# Design review: a minibinder for the Discoidin-2 F5/8 type C domain

A tyrosine on the last strand of the target presents both an aromatic ring and a hydroxyl group to the binder, amid a mixture of aliphatic and polar side chains. The target is the F5/8 type C domain of Discoidin-2 from Dictyostelium discoideum.

Target sequence: CLANALLNLRSSTDYNADHGVKNSILNFSNSKDASRFDGSESWSSSVLDKNQFIVAGSDSVKHFVAISTQGRGDHDQWVTSYKLRYTLDNVNWVEYNNGEIINANKDRNSIVTINFNPPIKARSIAIHPQTYNNHISLRWELYAL

Starting binder, 85 residues: NNQSNEPPTPAERKRAQAKARHYRREIRMLKRLLVRLQRQAAAAQRAGPGGRDRLRDLRQQVSQTRDDIARLRKVIQAIEAYLAQ

This is the structural model for those sequences.
């Protein structure tokens, strides 16, 4: 579950309605019923630059301990690196670890997980793709205490 | 400050411990699934060419289940590091 089930997602851009953040849940797949199309097997942006993002927000401040990322399940598209930003107040954003570029995925389905030590204390976290293979497409998960 | 090295409060410790127990339960369920999938893959392999497509699918599911276990182990390690301060 985008894990913490209570997180509200919004994105910078979506390729179209079938590529929205509802499809960014880790391991999301259409394969259960071929007659039912639930959309792209990831979120995908409509713009290919460094200004794209998904924000995961909460009504309360949480301690986030880890993040997992995954590519798009139905096409050879994935984010290869990203930065994180976070905020306590949804106004003032801080760059995680001084803007560290975090290496991400190399294929459709392998899951890459990193831990935050110390945890990130935040109300919202944003993932900002920096590089990608073919398209900015992403499934992901955040883990909060 | 958004990032702090202060030790967990008693309430924060209790929540973190509950989260770790939750993820340990998930891992146990995934390990049971993994055993089941491996048995099904063995049966599909014994079916020879007639089981080829099912074997491929089952091997993909085995790989994904292993990845899920590994990721949750990493999350538990993060929680344990938080509890150790």
């Amino acid at each position: 579950c985008l894990a913490n089930a209570l997180l509200n997602l919004r994105s910078s851009t979506d390729y179209n309605a079938d590529h929205g953040v509802k499809n960014s849940i880790l391991n999301f797949s259409n394969s259960k019923d071929a007659s039912r199309f639930d959309g792209s097997e990831s979120w995908s942006s409509s713009v290919l630059d460094k200004n794209q993002f998904i924000v995961a927000g909460s009504d309360s401040v949480k301690h986030f301990v880890a993040i997992s990322t995954q590519g798009r399940g139905d096409h050879d598209q994935w984010v290869t690196s990203y930065k994180l930003r976070y905020t306590l107040d949804n106004v003032n954003w801080v760059e995680y670890n001084n803007g560290e570029i975090i290496n991400a995925n190399k294929d459709r389905n392998s899951i890459v997980t990193i831990n935050f030590n110390p945890p990130i204390k935040a109300r919202s976290i944003a993932i900002h793709p920096q590089t990608y293979n073919n398209h900015i497409s992403l499934r992901w998960e955040l883990y909060a205490l | 400050n958004n990032q702090s090295n202060e030790p967990p409060t008693p309430a924060e410790r209790k929540r973190a411990q509950a989260k770790a127990r939750h993820y340990r339960r998930e891992i146990r369920m995934l390990k049971r699934l993994l055993v089941r999938l491996q048995r099904q893959a063995a049966a599909a392999q014994r079916a020879g060419p007639g089981g080829r497509d099912r074997l491929r699918d089952l091997r993909q599911q085995v790989s994904q289940t292993r990845d899920d276990i590994a990721r949750l182990r990493k999350v538990i390690q993060a929680i344990e590091a938080y509890l150790a301060q």

All structures and changes in binding described here come from computation, not measurement.

At the start, the binder's N-terminal loop lies against target Tyr86, Leu88, Pro118 and Lys121, and helix 1 meets target Leu145. Helix 2 runs from target Asn27 past that tyrosine, Tyr143, to Pro119 and Leu145. Each round mutates the incumbent, the best design so far.

## The N-terminal loop and scattered helix positions

Round 1 changes binder Asn2 to Asp, Gln3 to Val and Glu12 to Thr. Against the target, the variant is predicted to perform on par with the incumbent, which stays. Position 2 gives up its packing on target Tyr86 and Leu88 and its backbone hydrogen bond with Lys121. Position 3 moves from target Pro118 to Lys121, while position 12 remains peripheral. Binder Ser4 may compensate, since it now packs against target Pro118 and bonds to the backbones of Pro119 and Lys121.

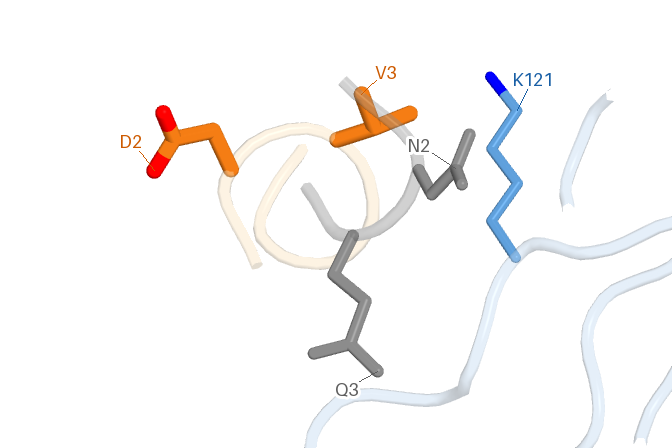
Gln3 to Val and Asn2 to Asp near target Lys121, with the old binder overlaid on the new pose, old side chains gray, new ones orange and target residues blue. The close-ups each come from a single predicted structure, whose polar contacts are dashed; only those that persist from model to model count as bonds in the text.

Round 2 changes binder Gln3 to Glu, Asn5 to Arg and Asp67 to Ile. Predicted binding moves downward, and the mutations are dropped. Positions 3 and 5 sit by target Pro118 much as before. Binder Ile67 gains packing against target Ile111 and the loop adds hydrogen bonds, but binder Lys74 loses its bond to the target Thr113 backbone. These mixed changes do not clearly explain the decline.

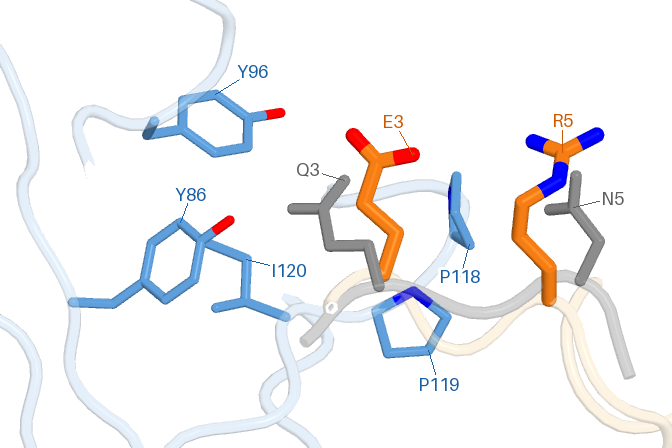
Gln3 to Glu and Asn5 to Arg, with target Tyr86, Tyr96, Pro118, Pro119 and Ile120.

## The hydrophobic patch at target Tyr143 and Leu145

Round 3 changes binder Ile79 to Asp in helix 2. The computed affinity trails the incumbent's by a wide margin, so isoleucine stays. It rests against target Leu145, whereas the aspartate variant cannot be placed reliably on the target. A likely reason is that a carboxylate is costly to strip of water and gains little from a neighboring leucine.

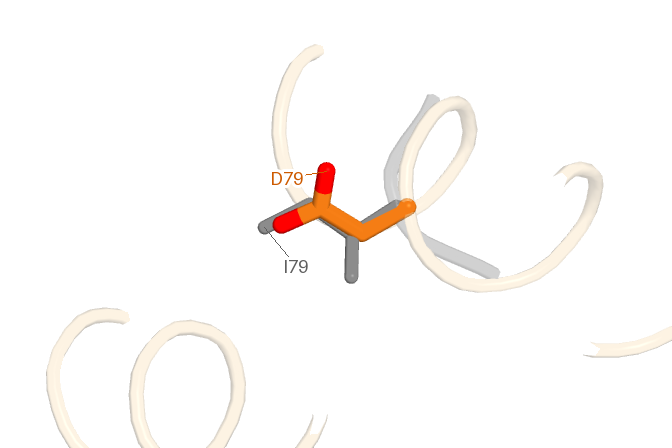
Ile79 to Asp, with the old binder overlaid on the new pose and no target residue near enough to draw.

Round 4 changes binder Val75 to Trp, one helical turn away. Modelled binding worsens sharply, and the mutation is discarded. Valine fits against target Tyr143, but tryptophan yields no dependable model of the complex. Both are hydrophobic, so the bulk of the indole is the probable obstacle.

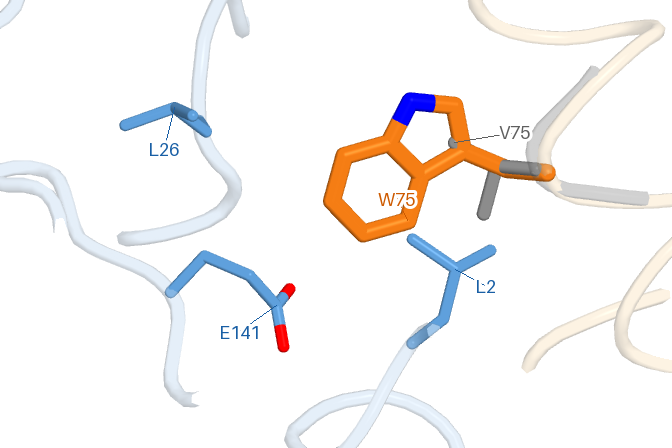
Val75 to Trp with target Leu2, Leu26 and Glu141, the old binder superimposed on the new pose.

Round 5 changes binder Ala16 to Ile, Tyr23 to Lys and Gln77 to Asn. Expected affinity is much reduced, and the incumbent stands. Originally, Ala16 in helix 1 sits against target Leu145, binder Tyr23 grazes target Asn4 and Tyr143, and binder Gln77 brushes target Asn115. The variant's placement is uncertain. Crowding at position 16 is plausible, but no single mutation can be blamed.

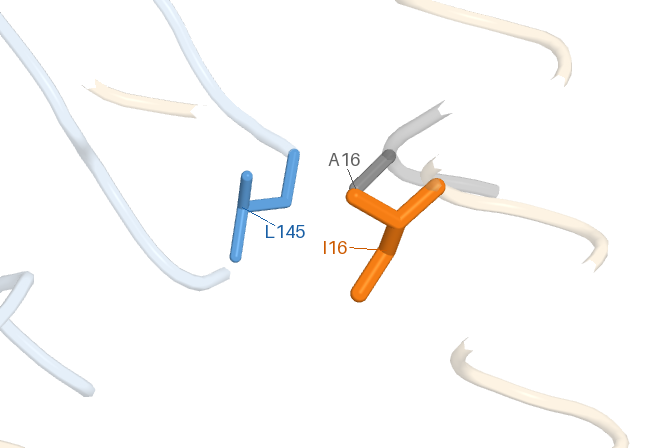
Ala16 to Ile beside target Leu145.

Round 6 changes binder Ser4 to Val, Lys19 to His and Tyr82 to Thr. The variant is predicted to perform worse than the incumbent and is set aside. Position 4 loses its light touch on target Pro118. Position 19 leaves target Leu145 for Ala3 and Asn4, bonding to the Ala3 backbone. Binder Thr82 still meets target Pro119 and Leu145, but binder Ile79 no longer packs on that leucine. Thinner coverage of the leucine may outweigh the new contacts, including those gained by the binder's N-terminal loop.

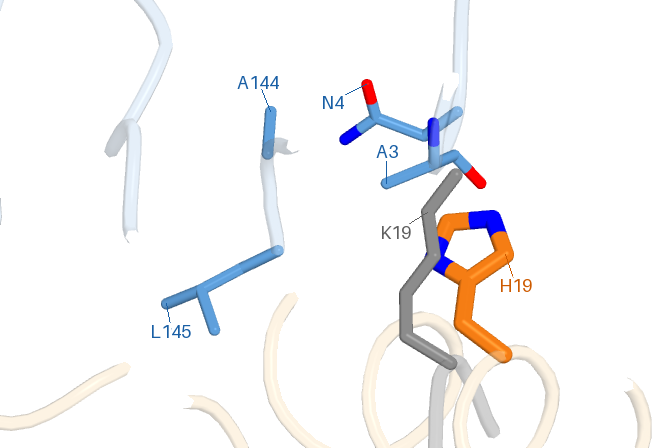
Lys19 to His among target Ala3, Asn4, Ala144 and Leu145.

## The loop beside target Tyr86

Round 7 changes binder Asn2 to Gly. Predicted binding shows no clear movement, so the incumbent remains. Glycine only skims target Tyr86 and Lys121, losing the asparagine's packing and backbone bond. Binder Gln3, Ser4 and Asn5 pick up contacts with target Tyr86, His63 and Pro118 respectively, suggesting a loop with several comparable arrangements.

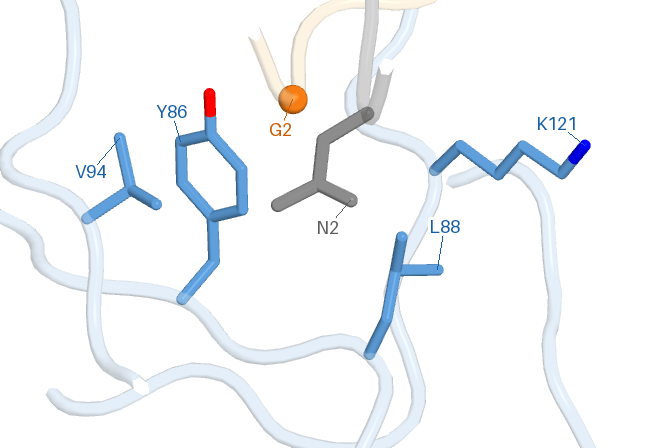
Asn2 to Gly with target Tyr86, Leu88, Val94 and Lys121.

Round 8 changes binder Asn2 to Tyr. The computed affinity roughly equals the incumbent's, and the mutation is not adopted. Tyrosine retains the asparagine's contacts and also reaches target Val94. Elsewhere, binder Arg15 bonds to the target Leu145 backbone but approaches the like charge of target Lys62. With glycine and tyrosine both tolerated, side-chain size at position 2 appears to matter little.

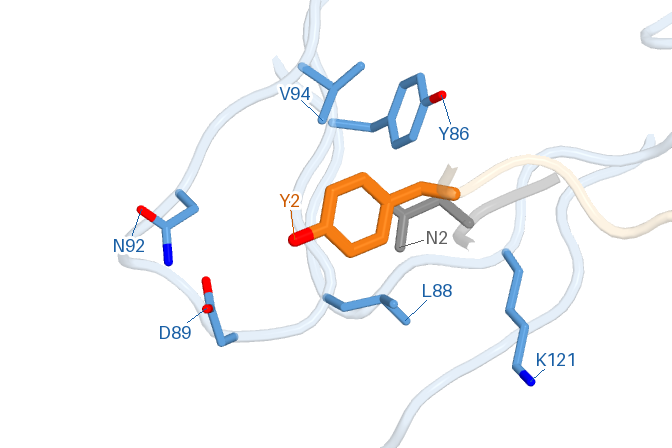
Asn2 to Tyr with target residues including Tyr86, Leu88, Val94 and Lys121.

## Along helix 2

Round 9 changes binder Gln61 to Arg. Modelled binding improves, and this variant becomes the incumbent. Neither side chain makes a persistent contact with the target, so contacts do not explain the gain. Longer-range electrostatics or a more stable helix are possibilities.

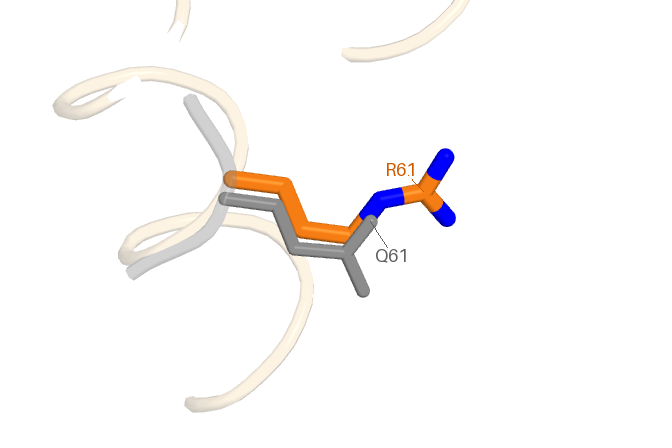
Gln61 to Arg, with no target residue close enough to show.

Round 10 changes binder Val75 to Tyr. Expected affinity falls steeply, and valine is retained. Its packing against target Tyr143 gives way to a complex that cannot be modelled with confidence. Together with the tryptophan result, this suggests a space too tight for a large aromatic ring.

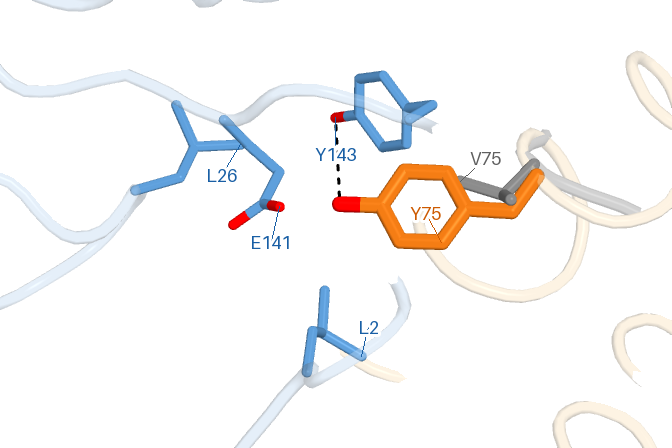
Val75 to Tyr with target Leu2, Leu26, Glu141 and Tyr143, the old binder overlaid on the new pose.

Round 11 changes binder Glu12 to Leu, Val75 to Ile and Tyr82 to Asn. The variant is predicted to perform far worse than the incumbent and is dropped. Binder Leu12 gains packing on target His63 and Leu145, and binder Ile75 still meets target Tyr143. Position 82 keeps target Pro119 and bonds to the Phe116 backbone, but leaves His63 and Leu145. Binder Asp68 also loses its bond to target Asn27, while binder Lys74 loses packing on target Thr113 and a bond to Asn115. Helix 2 may be seated differently, though the responsible mutation is not isolated.

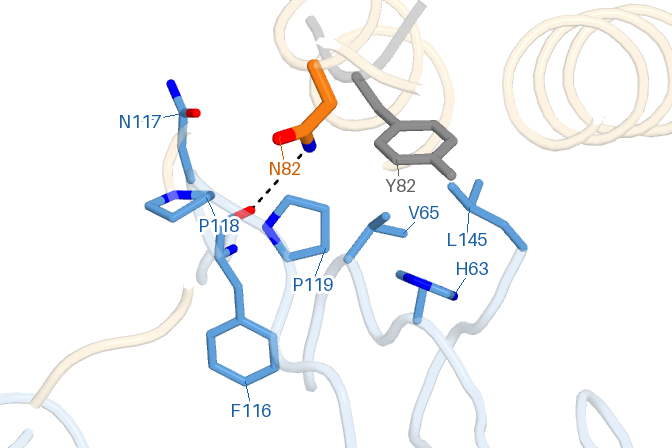
Tyr82 to Asn with target residues including His63, Phe116, Pro119 and Leu145.

## The polar stretch around target Asn27, Ile111 and Asn115

Round 12 changes binder Asp67 to Gln. Predicted binding moves upward, and Gln67 joins Arg61 in the incumbent. Aspartate only grazes target Ser110, whereas glutamine hydrogen-bonds to the target Ile111 backbone. Its extra reach and neutral amide, which can donate as well as accept a hydrogen bond, probably suit this exposed backbone. The gain comes despite binder Arg71 losing its packing on target Tyr143.

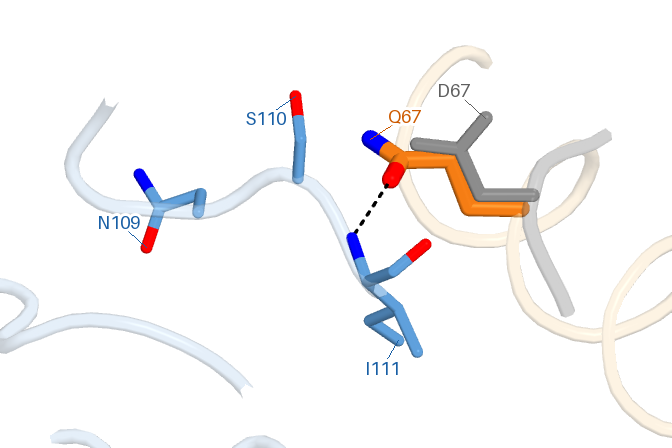
Asp67 to Gln beside target Asn109, Ser110 and Ile111.

Round 13 changes binder Asn5 to Ser, Asp68 to Asn and Lys74 to Ser. The computed affinity exceeds the incumbent's, and all three are carried forward. Binder Ser5 has no lasting target contact, and binder Asn68 keeps the bond to target Asn27 without a charge. Position 74 gives up target Thr113 but adds a side-chain bond to Asn115 alongside its existing backbone bond. Binder Gln67 gains packing on target Ser110, while binder Gln64 loses packing on target Asn27. The added bond to target Asn115 may help, but the credit belongs to the set.

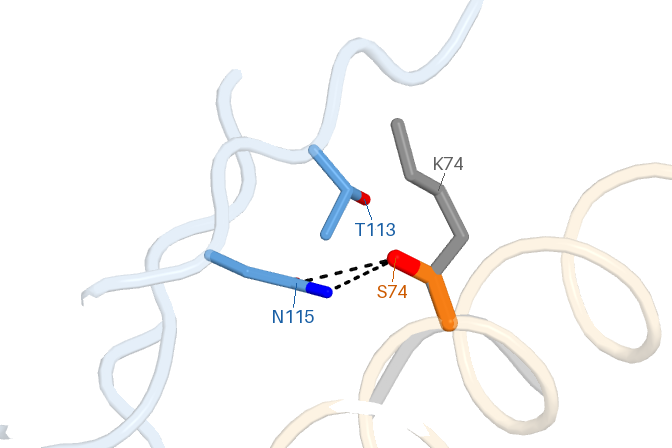
Lys74 to Ser with target Thr113 and Asn115.

Round 14 changes binder Asn1 to Gln, Gln67 to Ile and Arg71 to His. Modelled binding worsens greatly, and the incumbent is kept. No trustworthy bound arrangement emerges. Position 1 has little contact to lose, but isoleucine cannot reproduce the glutamine's bond to the target Ile111 backbone. Histidine may also be too short to replace an arginine that lies across target Leu26 and Ile111 and bonds to Tyr143. These effects cannot be separated.

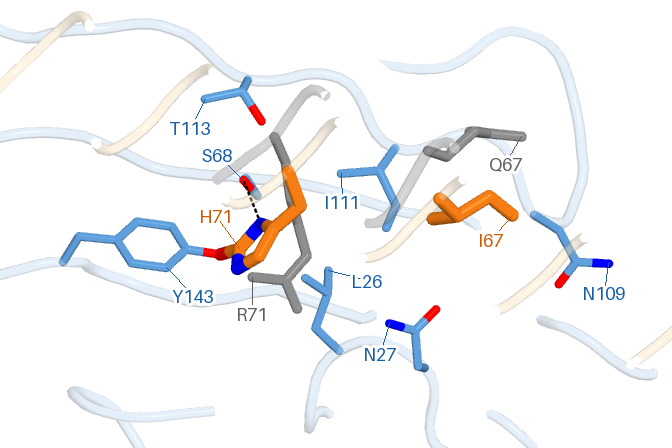
Arg71 to His and Gln67 to Ile with target residues including Leu26, Asn27, Ile111 and Tyr143.

## The whole interface

The best design comes from round 13 and is predicted to bind far better than the start. It carries Asn5 to Ser, Gln61 to Arg, Asp67 to Gln, Asp68 to Asn and Lys74 to Ser. Its confidently modelled interface also includes a salt bridge between binder Asp57 and target Lys32.

Final sequence: NNQSSEPPTPAERKRAQAKARHYRREIRMLKRLLVRLQRQAAAAQRAGPGGRDRLRDLRQRVSQTRQNIARLRSVIQAIEAYLAQ

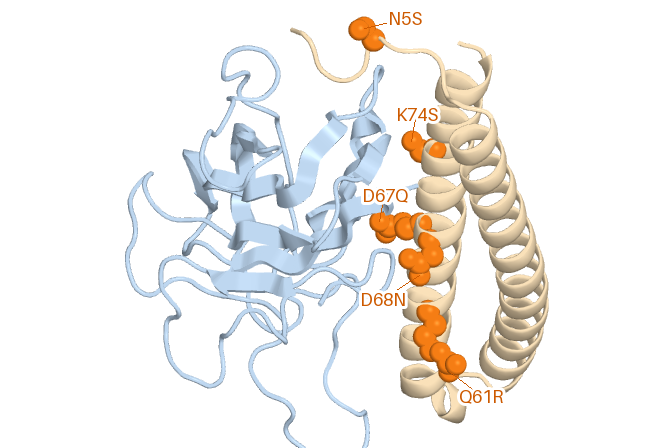
The final complex, with the target pale blue, the binder pale orange and side chains that differ from the start as orange spheres.

The predictions favor an interface carried mainly by binder helix 2. Its hydrophobic end needs a compact side chain at position 75 against target Tyr143 and a nonpolar one at 79 against target Leu145, roles filled by valine and isoleucine. Binder Ala16, Lys19 and Tyr82 also surround that leucine and seem worth keeping, as does Arg71 reaching to target Tyr143, though all four are tested only in combinations.

Along the polar stretch, the predictions favor neutral hydrogen-bonding side chains: binder Gln67 for the target Ile111 backbone and, less certainly, binder Asn68 and Ser74 for target Asn27 and Asn115. Binder Arg61 helps without a steady contact, and position 2 is permissive. The clearest things to avoid are large aromatics at position 75 and a negative charge at 79.